Biochemist: The target is a lipocalin-like domain-containing protein from Chloroflexota, possibly just one domain of it: MKRFYMVLVLTAALLVSACGQKESPIIYPTPELTNDWTVSMTQTGGIMGLQRTIEVNADGSYTVTDSRSGDVVTGTLAADEIGELKGLVTSIKFVAPELQTNCADCFLYDINIQSSGRKLIIQADDVTLPDSGVEALVSFLRGKIEAAMQ

The starting design is a 72-residue minibinder: GLFDPYVEEDEHGNPELIVDVSKDATQSEVEAYLKSEEFAEAKARAREEYGDFSVYLSFPIRPGFRLMQRIQ

Backbone model:
Amino acid sequence: MKRFYMVLVLTAALLVSACGQKESPIIYPTPELTNDWTVSMTQTGGIMGLQRTIEVNADGSYTVTDSRSGDVVTGTLAADEIGELKGLVTSIKFVAPELQTNCADCFLYDINIQSSGRKLIIQADDVTLPDSGVEALVSFLRGKIEAAMQ
Amino acid sequence: GLFDPYVEEDEHGNPELIVDVSKDATQSEVEAYLKSEEFAEAKARAREEYGDFSVYLSFPIRPGFRLMQRIQ
């Protein structure tokens, strides 16, 4: 009789322990780009104090804005470029970036990825970019900005 | 406190009410805050100044990364 009681108490304690470990798991999944989504990046700084933004929509349409000039350039990604962009987003690694540096001539990159009521906001600069987990994504988006601003 | 409400513009200039959630907050504390007068007053003040807006919880996942979840 005491042996069965002790087994029951141990079993109950294990169940309570499992329930008592109610730490909200912080799940940081990259947003899935399956429906209505946007990916945007703002590039600021450099010697000239630029501010340029690209926003890509789910249908592959994109807009590049240069706030200094007021220029607005639109374009459309090819289907393989949409696939590449989605792959770059899903491959983001949540690595611990180094502290942002105090670099007067660096560009800063503010990335905003939105899907299904979730946003992932990422900040990097030219110094942190190699270790940021978003270098390939920034390179892709920056390439589109540069092509638009030729 | 565990919750810091503020208004920030999105990438299009639209106002968003953002609640920064402390890493120390529990799920039940978040749920209680969302029902609190404190949060209701924050929304009312933001509405008075900015009109309509979306509401997000913002979770710091690590330096340089924020996850935001729309709740309204």
């Amino acid at each position: 009789m005491k042996r069965f009681y002790m087994v029951l108490v141990l079993t109950a304690a294990l169940l309570v322990s499992a329930c008592g470990q109610k730490e909200s798991p912080i799940i940081y999944p990259t947003p899935e780009l399956t429906n209505d989504w946007t990916v945007s990046m703002t590039q600021t700084g450099g010697i000239m104090g630029l501010q340029r933004t690209i926003e890509v929509n789910a249908d592959g349409s994109y807009t590049v804005t240069d706030s200094r000039s007021g220029d607005v350039v639109t374009g459309t990604l090819a289907a393989d470029e949409i696939g590449e962009l989605k792959g770059l987003v899903t491959s983001i690694k949540f690595v611990a970036p180094e502290l942002q540096t105090n670099c007067a001539d660096c560009f800063l990159y503010d990335i905003n990825i939105q899907s299904s009521g979730r946003k992932l906001i990422i900040q990097a600069d030219d110094v942190t970019l190699p270790d940021s987990g978003v270098e390939a994504l920034v390179s892709f988006l920056r390439g589109k900005i540069e092509a638009a601003m030729q | 406190g565990l919750f810091d409400p503020y208004v920030e513009e999105d990438e299009h200039g639209n106002p968003e009410l953002i609640v920064d959630v402390s890493k120390d907050a529990t799920q039940s504390e978040v749920e209680a805050y969302l029902k609190s007068e404190e949060f209701a007053e924050a929304k009312a003040r933001a509405r008075e100044e900015y009109g309509d807006f979306s509401v997000y919880l913002s979770f710091p996942i690590r330096p340089g990364f924020r996850l935001m979840q729309r709740i309204q």

Where do they meet?

Structural biologist: The binder's fourth strand pairs with the target's strand at Lys119 and Ile121. Binder Ile61, Arg62 and Phe65 gather around target Phe94, while a binder loop reaches target Glu55. All structures and binding outcomes here are computed, with no experiment behind them.

Biochemist: Each step alters the baseline, the best binder so far. True or false: E11Q/E16I/Y56E would outperform the starting design.

Structural biologist: False, it is predicted to underperform. The binder's loop residue Glu11 hydrogen-bonds to target Asn112 and Gln114, whereas Gln11 finds no steady partner. On the binder's strands, Ile16 loses Glu16's salt bridge to target Lys119, and Glu56 only grazes that lysine, where Tyr56 packs against it. Any of these losses could matter.

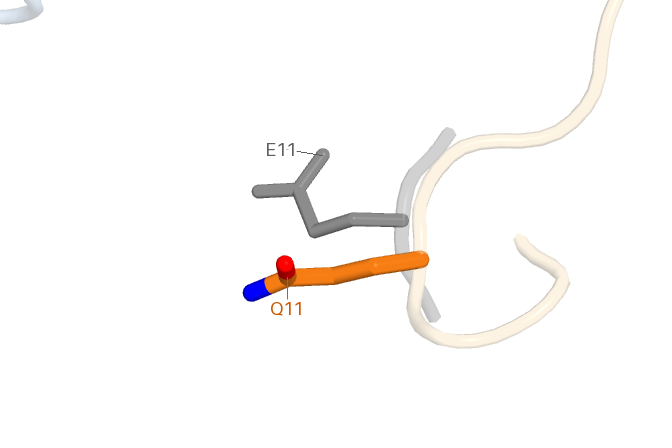
E11Q, with the old binder overlaid on the new pose: old side chain gray, new orange, and no target residue, otherwise blue, near enough to draw. Throughout, dashed lines are the polar contacts of just the one model drawn; the text counts only contacts that most of the models share.

Biochemist: Can I order E11G/R70Y without worrying about losing binding?

Structural biologist: No, predicted binding drops. Binder Gly11 has no side chain to make those hydrogen bonds. Tyr70, on the pairing strand, keeps Arg70's backbone bond and packing with target Gly117, so the visible loss is in the loop.

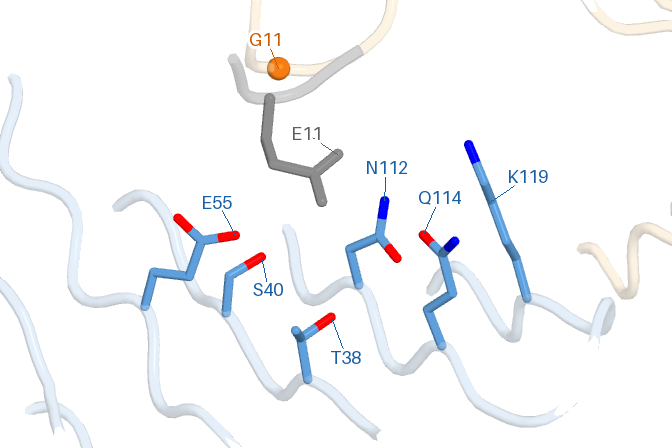
E11G beside target Glu55, Asn112 and Gln114.

Biochemist: Is this binder improved by E11T/F65Y/L67V?

Structural biologist: It appears not; modelled binding worsens. Binder Tyr65 still packs against target Phe94 and Ile122, adding a hydrogen bond to the Ser132 backbone, and binder Val67 keeps Leu67's contact with target Tyr28. But binder Thr11 merely brushes target Ser40, so the lost loop bonds may again contribute.

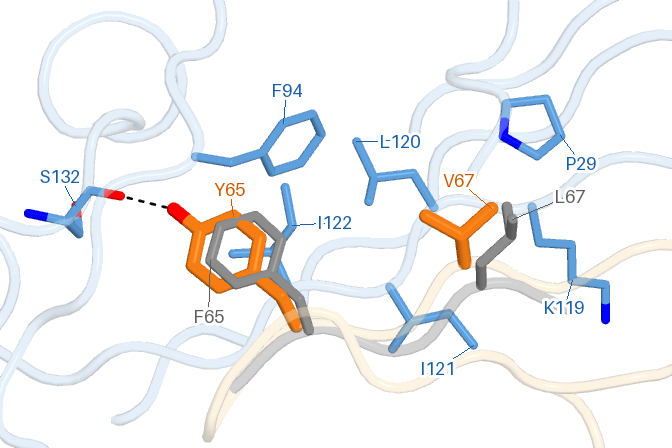
F65Y and L67V near target Phe94, Ile122 and Ser132.

Biochemist: With D10E/R62Y/R70H, is binding tightened or loosened?

Structural biologist: Loosened, by the look of the model, and the pose shifts. On the binder's third strand, Tyr62 keeps Arg62's packing on target Phe94, Val95 and Ala96 but loses its hydrogen bond to the Lys93 backbone. Binder Glu10 drops Asp10's faint touch on target Lys119, while binder His70 preserves the contacts with target Gly117.

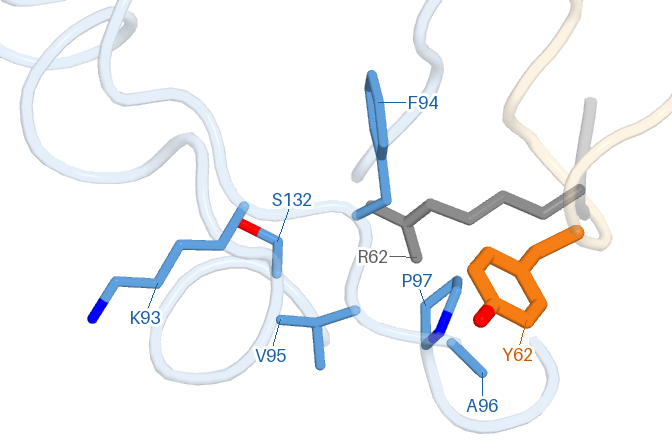
R62Y beside target Lys93, Phe94, Val95 and Ala96.

Biochemist: True or false: Y56W/F65V would outperform the baseline.

Structural biologist: True, it is predicted to, and it becomes the baseline. Binder Tyr56 packs only on target Lys119, whereas Trp56 spreads across Gly117, Arg118 and Lys119. Binder Val65 retains the packing on target Phe94 and Ile122. The broader ring plausibly covers more surface and valine suits a strand, but their effects can't be separated.

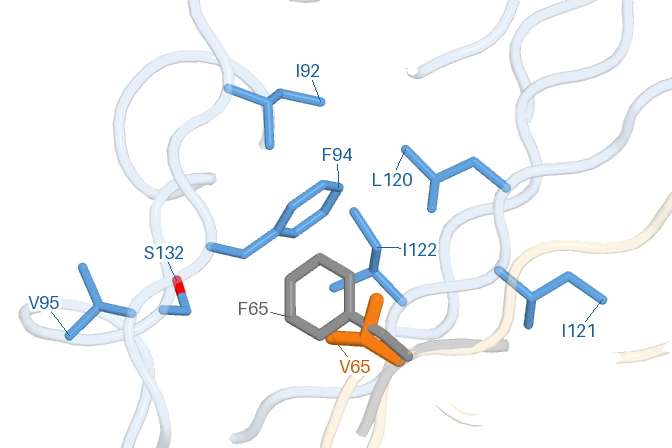
F65V near target Phe94 and Ile122.

Biochemist: Can I order I61L/V65W without losing binding?

Structural biologist: Yes, predicted binding holds steady, so the baseline stays. Binder Leu61 packs on target Phe94 as Ile61 does. Binder Trp65 adds packing and a backbone-directed hydrogen bond at target Gln123, but binder Gly64 loses its own bond there. That may be an even trade.

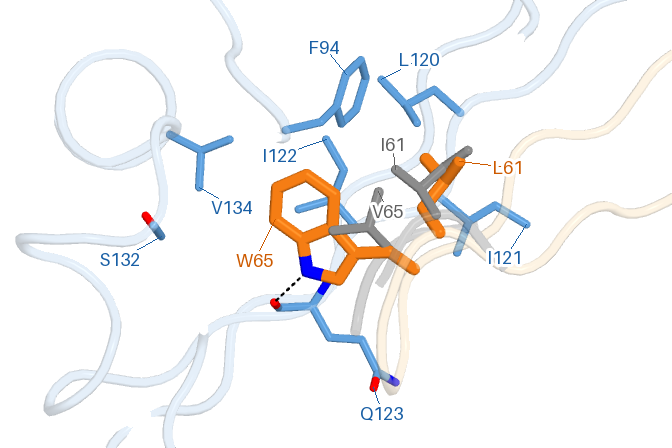
I61L and V65W near target Phe94, Ile122 and Gln123.

Biochemist: Is the binder improved by E16Y/R66A/R70H?

Structural biologist: It appears not; predicted binding is far worse. Binder Tyr16 cannot form the salt bridge to target Lys119, and binder Trp56 also loses its packing on that lysine. Binder Ala66 keeps the backbone bond to target Ile121 but lacks Arg66's reach to pack on it. Binder His70 keeps its contacts. I suspect the losses around target Lys119 weigh heavily.

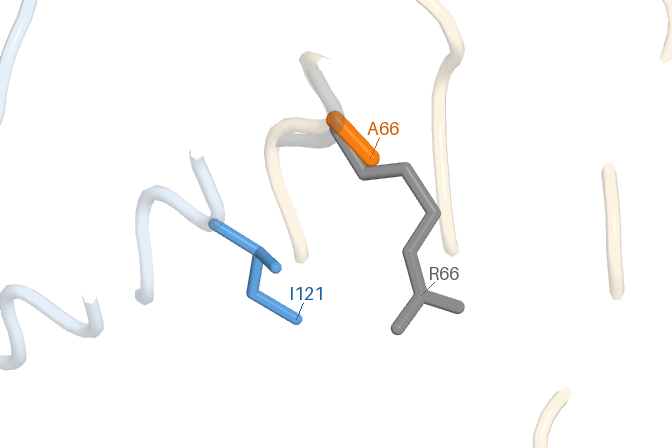
R66A beside target Ile121.

Biochemist: Does E11D/Q69E tighten or loosen binding?

Structural biologist: Seemingly neither, in the prediction. Binder Asp11 remains near the like-charged target Glu55 and loses the bond to Gln114. Binder Glu69 gives up Gln69's hydrogen bonds to target Arg118 and the Gly117 backbone. Those bonds look dispensable here, and the baseline stays.

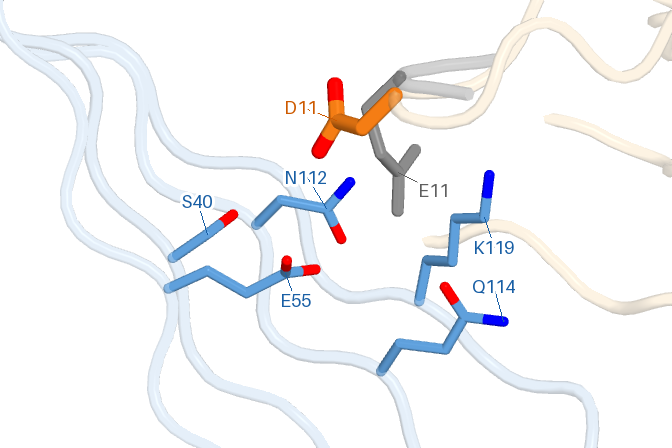
E11D near target Glu55 and Gln114.

Biochemist: True or false: E16I/R62L/V65L would beat the baseline.

Structural biologist: False, it is predicted to fall far short, in a shifted pose. Binder Leu62 trades Arg62's contacts with target Phe94 and Ser132 for packing on Val95. Binder Leu65 keeps its partners and adds target Leu120, but binder Ile16 forfeits the salt bridge. Every variant lacking Glu16 fares worse, which implicates that charge pair without isolating it.

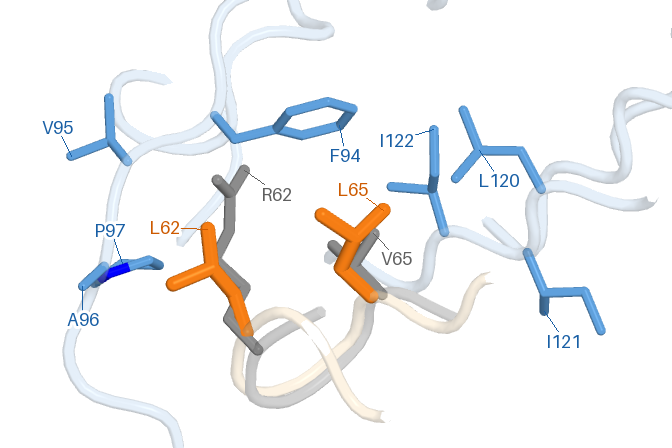
R62L and V65L near target Phe94, Val95, Leu120 and Ile122.

Biochemist: Could I order K23T/L67E without sacrificing binding?

Structural biologist: No, the model expects a drop. Binder loop position 23 has no steady contact either way. Binder Glu67 gains a salt bridge to target Arg118 but abandons Leu67's packing on target Tyr28 and Leu120, and the pose moves. A charge probably substitutes poorly for that hydrophobic contact.

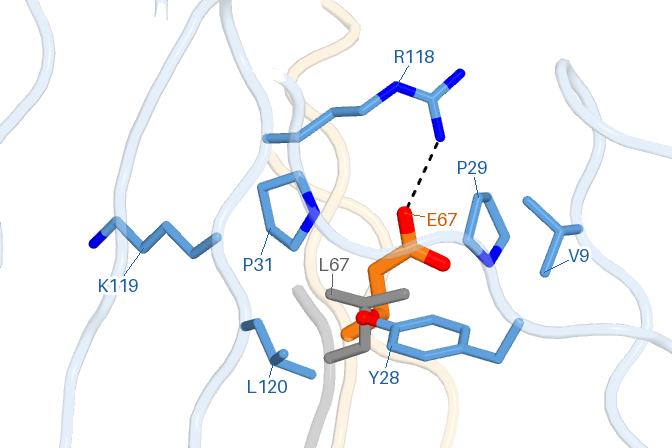
L67E among target Tyr28, Arg118 and Leu120.

Biochemist: Does W56Y/R62G/M68E improve the binder?

Structural biologist: Apparently not; predicted binding worsens and the pose shifts. Binder Tyr56 retreats to target Lys119 alone, and binder Gly62 loses target Phe94 and Ser132. Binder Glu68 keeps Met68's backbone bond and packing with target Lys119, plus its packing on Ile121. The result fits a benefit from tryptophan, though glycine may also destabilize the strand.

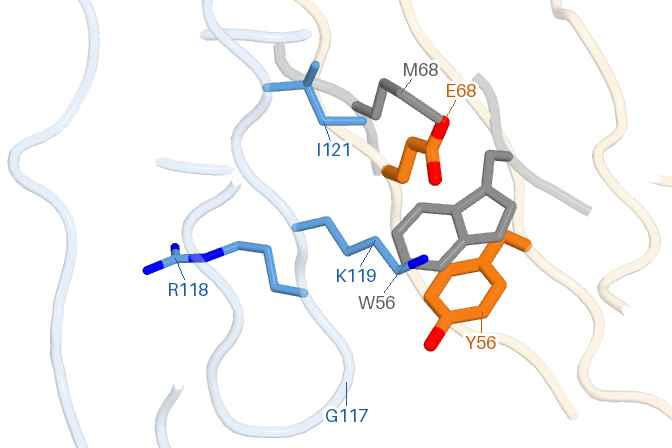
M68E and W56Y near target Gly117, Arg118, Lys119 and Ile121.

Biochemist: With I61T/R66K, is binding tighter or looser?

Structural biologist: Looser, as modelled. Binder Thr61, smaller and more polar than isoleucine, loses contact with target Phe94. Binder Lys66 keeps the backbone bond to target Ile121 but not the packing. Since leucine is tolerated at binder position 61, I infer that it favors a hydrophobic side chain.

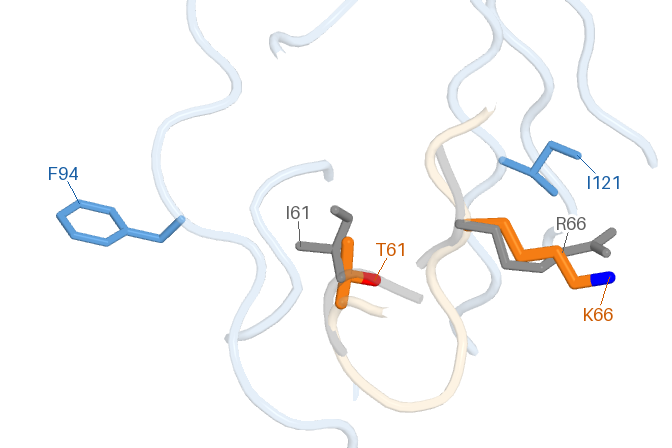
R66K and I61T near target Ile121 and Phe94.

Biochemist: True or false: E11R/A25V/R66Q would outperform the baseline.

Structural biologist: False, the two are predicted to tie, so nothing carries forward. Binder Arg11 turns the like-charge encounter with target Glu55 into a salt bridge and packs on target Thr38. Binder Gln66 loses packing on target Ile121, and binder Val25 drops Ala25's slight touch on target Ile26. Gains and losses may cancel.

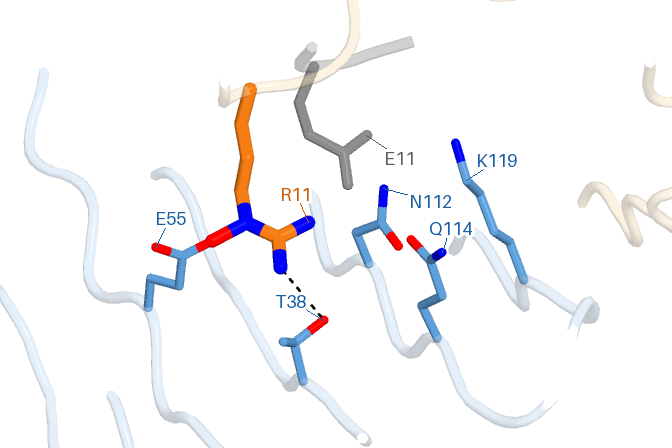
E11R near target Thr38 and Glu55.

Biochemist: Can I order E11L/L34V without worrying about binding?

Structural biologist: Yes, predicted binding improves, making this the baseline. Binder Leu11 gives up the bond to target Gln114 but packs on Thr53 and Glu55. The pose shifts, and binder His12 now hydrogen-bonds to target Glu55. Position 34, in the binder's helix, makes no steady contact either way. Glutamine, glycine and threonine at 11 also remove the charge but make little contact, so leucine's packing seems the likelier benefit.

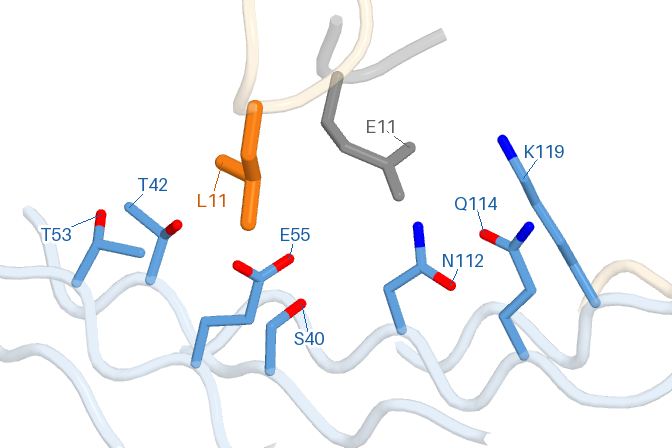
E11L near target Thr53, Glu55 and Gln114.

Biochemist: Is the binder improved by Q27L/M68Q?

Structural biologist: It appears not; predicted binding is about the same, though the pose moves. In the binder's helix, Leu27 swaps Gln27's contact with target Tyr5 for target Leu10 and Leu14, outside the main site. Binder Gln68 reproduces Met68's contacts with target Lys119 and Ile121. Neither substitution is kept.

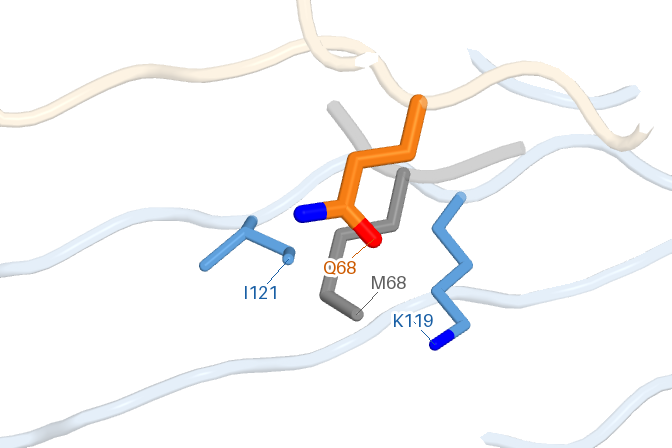
M68Q beside target Lys119 and Ile121.

Biochemist: Does Q27R/Q69E tighten or loosen binding?

Structural biologist: Neither, by the look of the model, so the baseline stands. Binder Arg27 leaves target Tyr5 and only skims Glu23, Ser24 and Ile26. Binder Glu69 again loses the hydrogen bonds to target Gly117 and Arg118. Neither position seems to contribute much through its side chain.

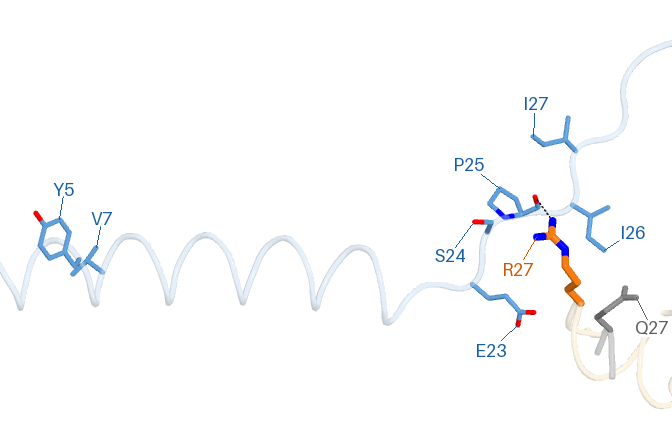
Q27R near target Tyr5, Glu23, Ser24 and Ile26.

Biochemist: True or false: F59L/V65R would beat the baseline.

Structural biologist: False, it is expected to underperform. On the third strand, binder Leu59 packs on target Ile26 and Tyr28, where Phe59 has no steady partner. Binder Arg65 keeps target Phe94 and Ile122 and hydrogen-bonds to the Lys93 and Ser132 backbones. The added contacts don't explain the decline; the shifted pose or a charge in a hydrophobic patch might.

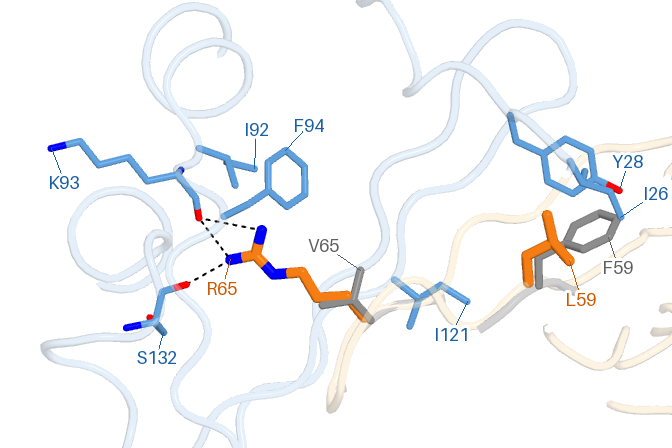
V65R and F59L near target Ile26, Tyr28, Lys93, Phe94 and Ser132.

Biochemist: Can I order K23R/R62A/M68Q without losing binding?

Structural biologist: Yes, binding is predicted to improve, and all three are kept. In a shifted pose, binder Gln68 adds a hydrogen bond to target Lys119 while retaining Met68's contacts. Binder Ala62 sheds Arg62's contacts with target Phe94 and Ala96, and binder Arg23, like Lys23, has no steady partner. The new bond may help, but M68Q only ties when paired with Q27L, so it cannot take sole credit.

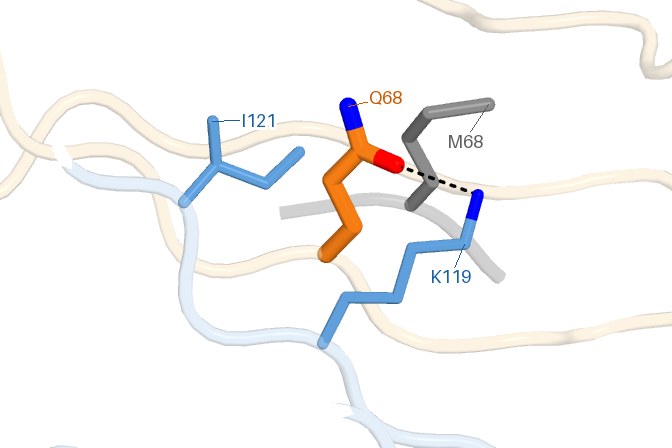
M68Q beside target Lys119 and Ile121.

Biochemist: Which design is best overall?

Structural biologist: This one, carrying E11L/K23R/L34V/Y56W/R62A/F65V/M68Q. Its modelled interface is confident, and its predicted binding is far better than the starting design's: GLFDPYVEEDLHGNPELIVDVSRDATQSEVEAYVKSEEFAEAKARAREEYGDFSVWLSFPIAPGVRLQQRIQ

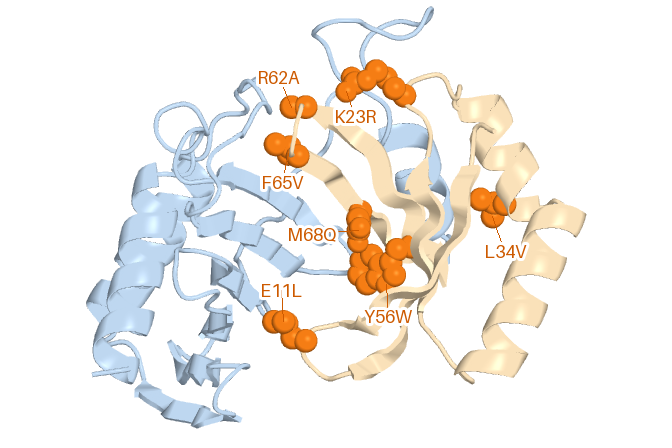
The final complex, target pale blue and binder pale orange, with side chains that differ from the start as orange spheres.

Biochemist: So what does this target want from a binder?

Structural biologist: The predictions favor a paired strand edge, with binder Gly64, Arg66, Gln68 and Arg70 making backbone bonds to target Gln123, Ile121, Lys119 and Gly117. Around target Lys119, they favor an acid at binder position 16, a broad aromatic at 56, and a side chain at 68 that can pack and hydrogen-bond.

They also favor hydrophobic residues at binder positions 61 and 65, facing target Tyr28, Phe94 and Ile122, with valine sufficient at 65. Leucine at binder position 11 suits target Thr53 and Glu55, alongside the hydrogen bond from binder His12. Binder positions 27 and 69 look tolerant, and 62 need not stay arginine.

With the caution that substitutions always come in groups, the predictions argue against removing binder Glu16, making 61 polar, putting a charge at 65 or 67, or leaving 11 without a partner. Variants replacing binder Arg70 also fare worse, for no visible reason at that position. An extra salt bridge or hydrogen bond is no guarantee of better predicted binding, especially when it costs packing.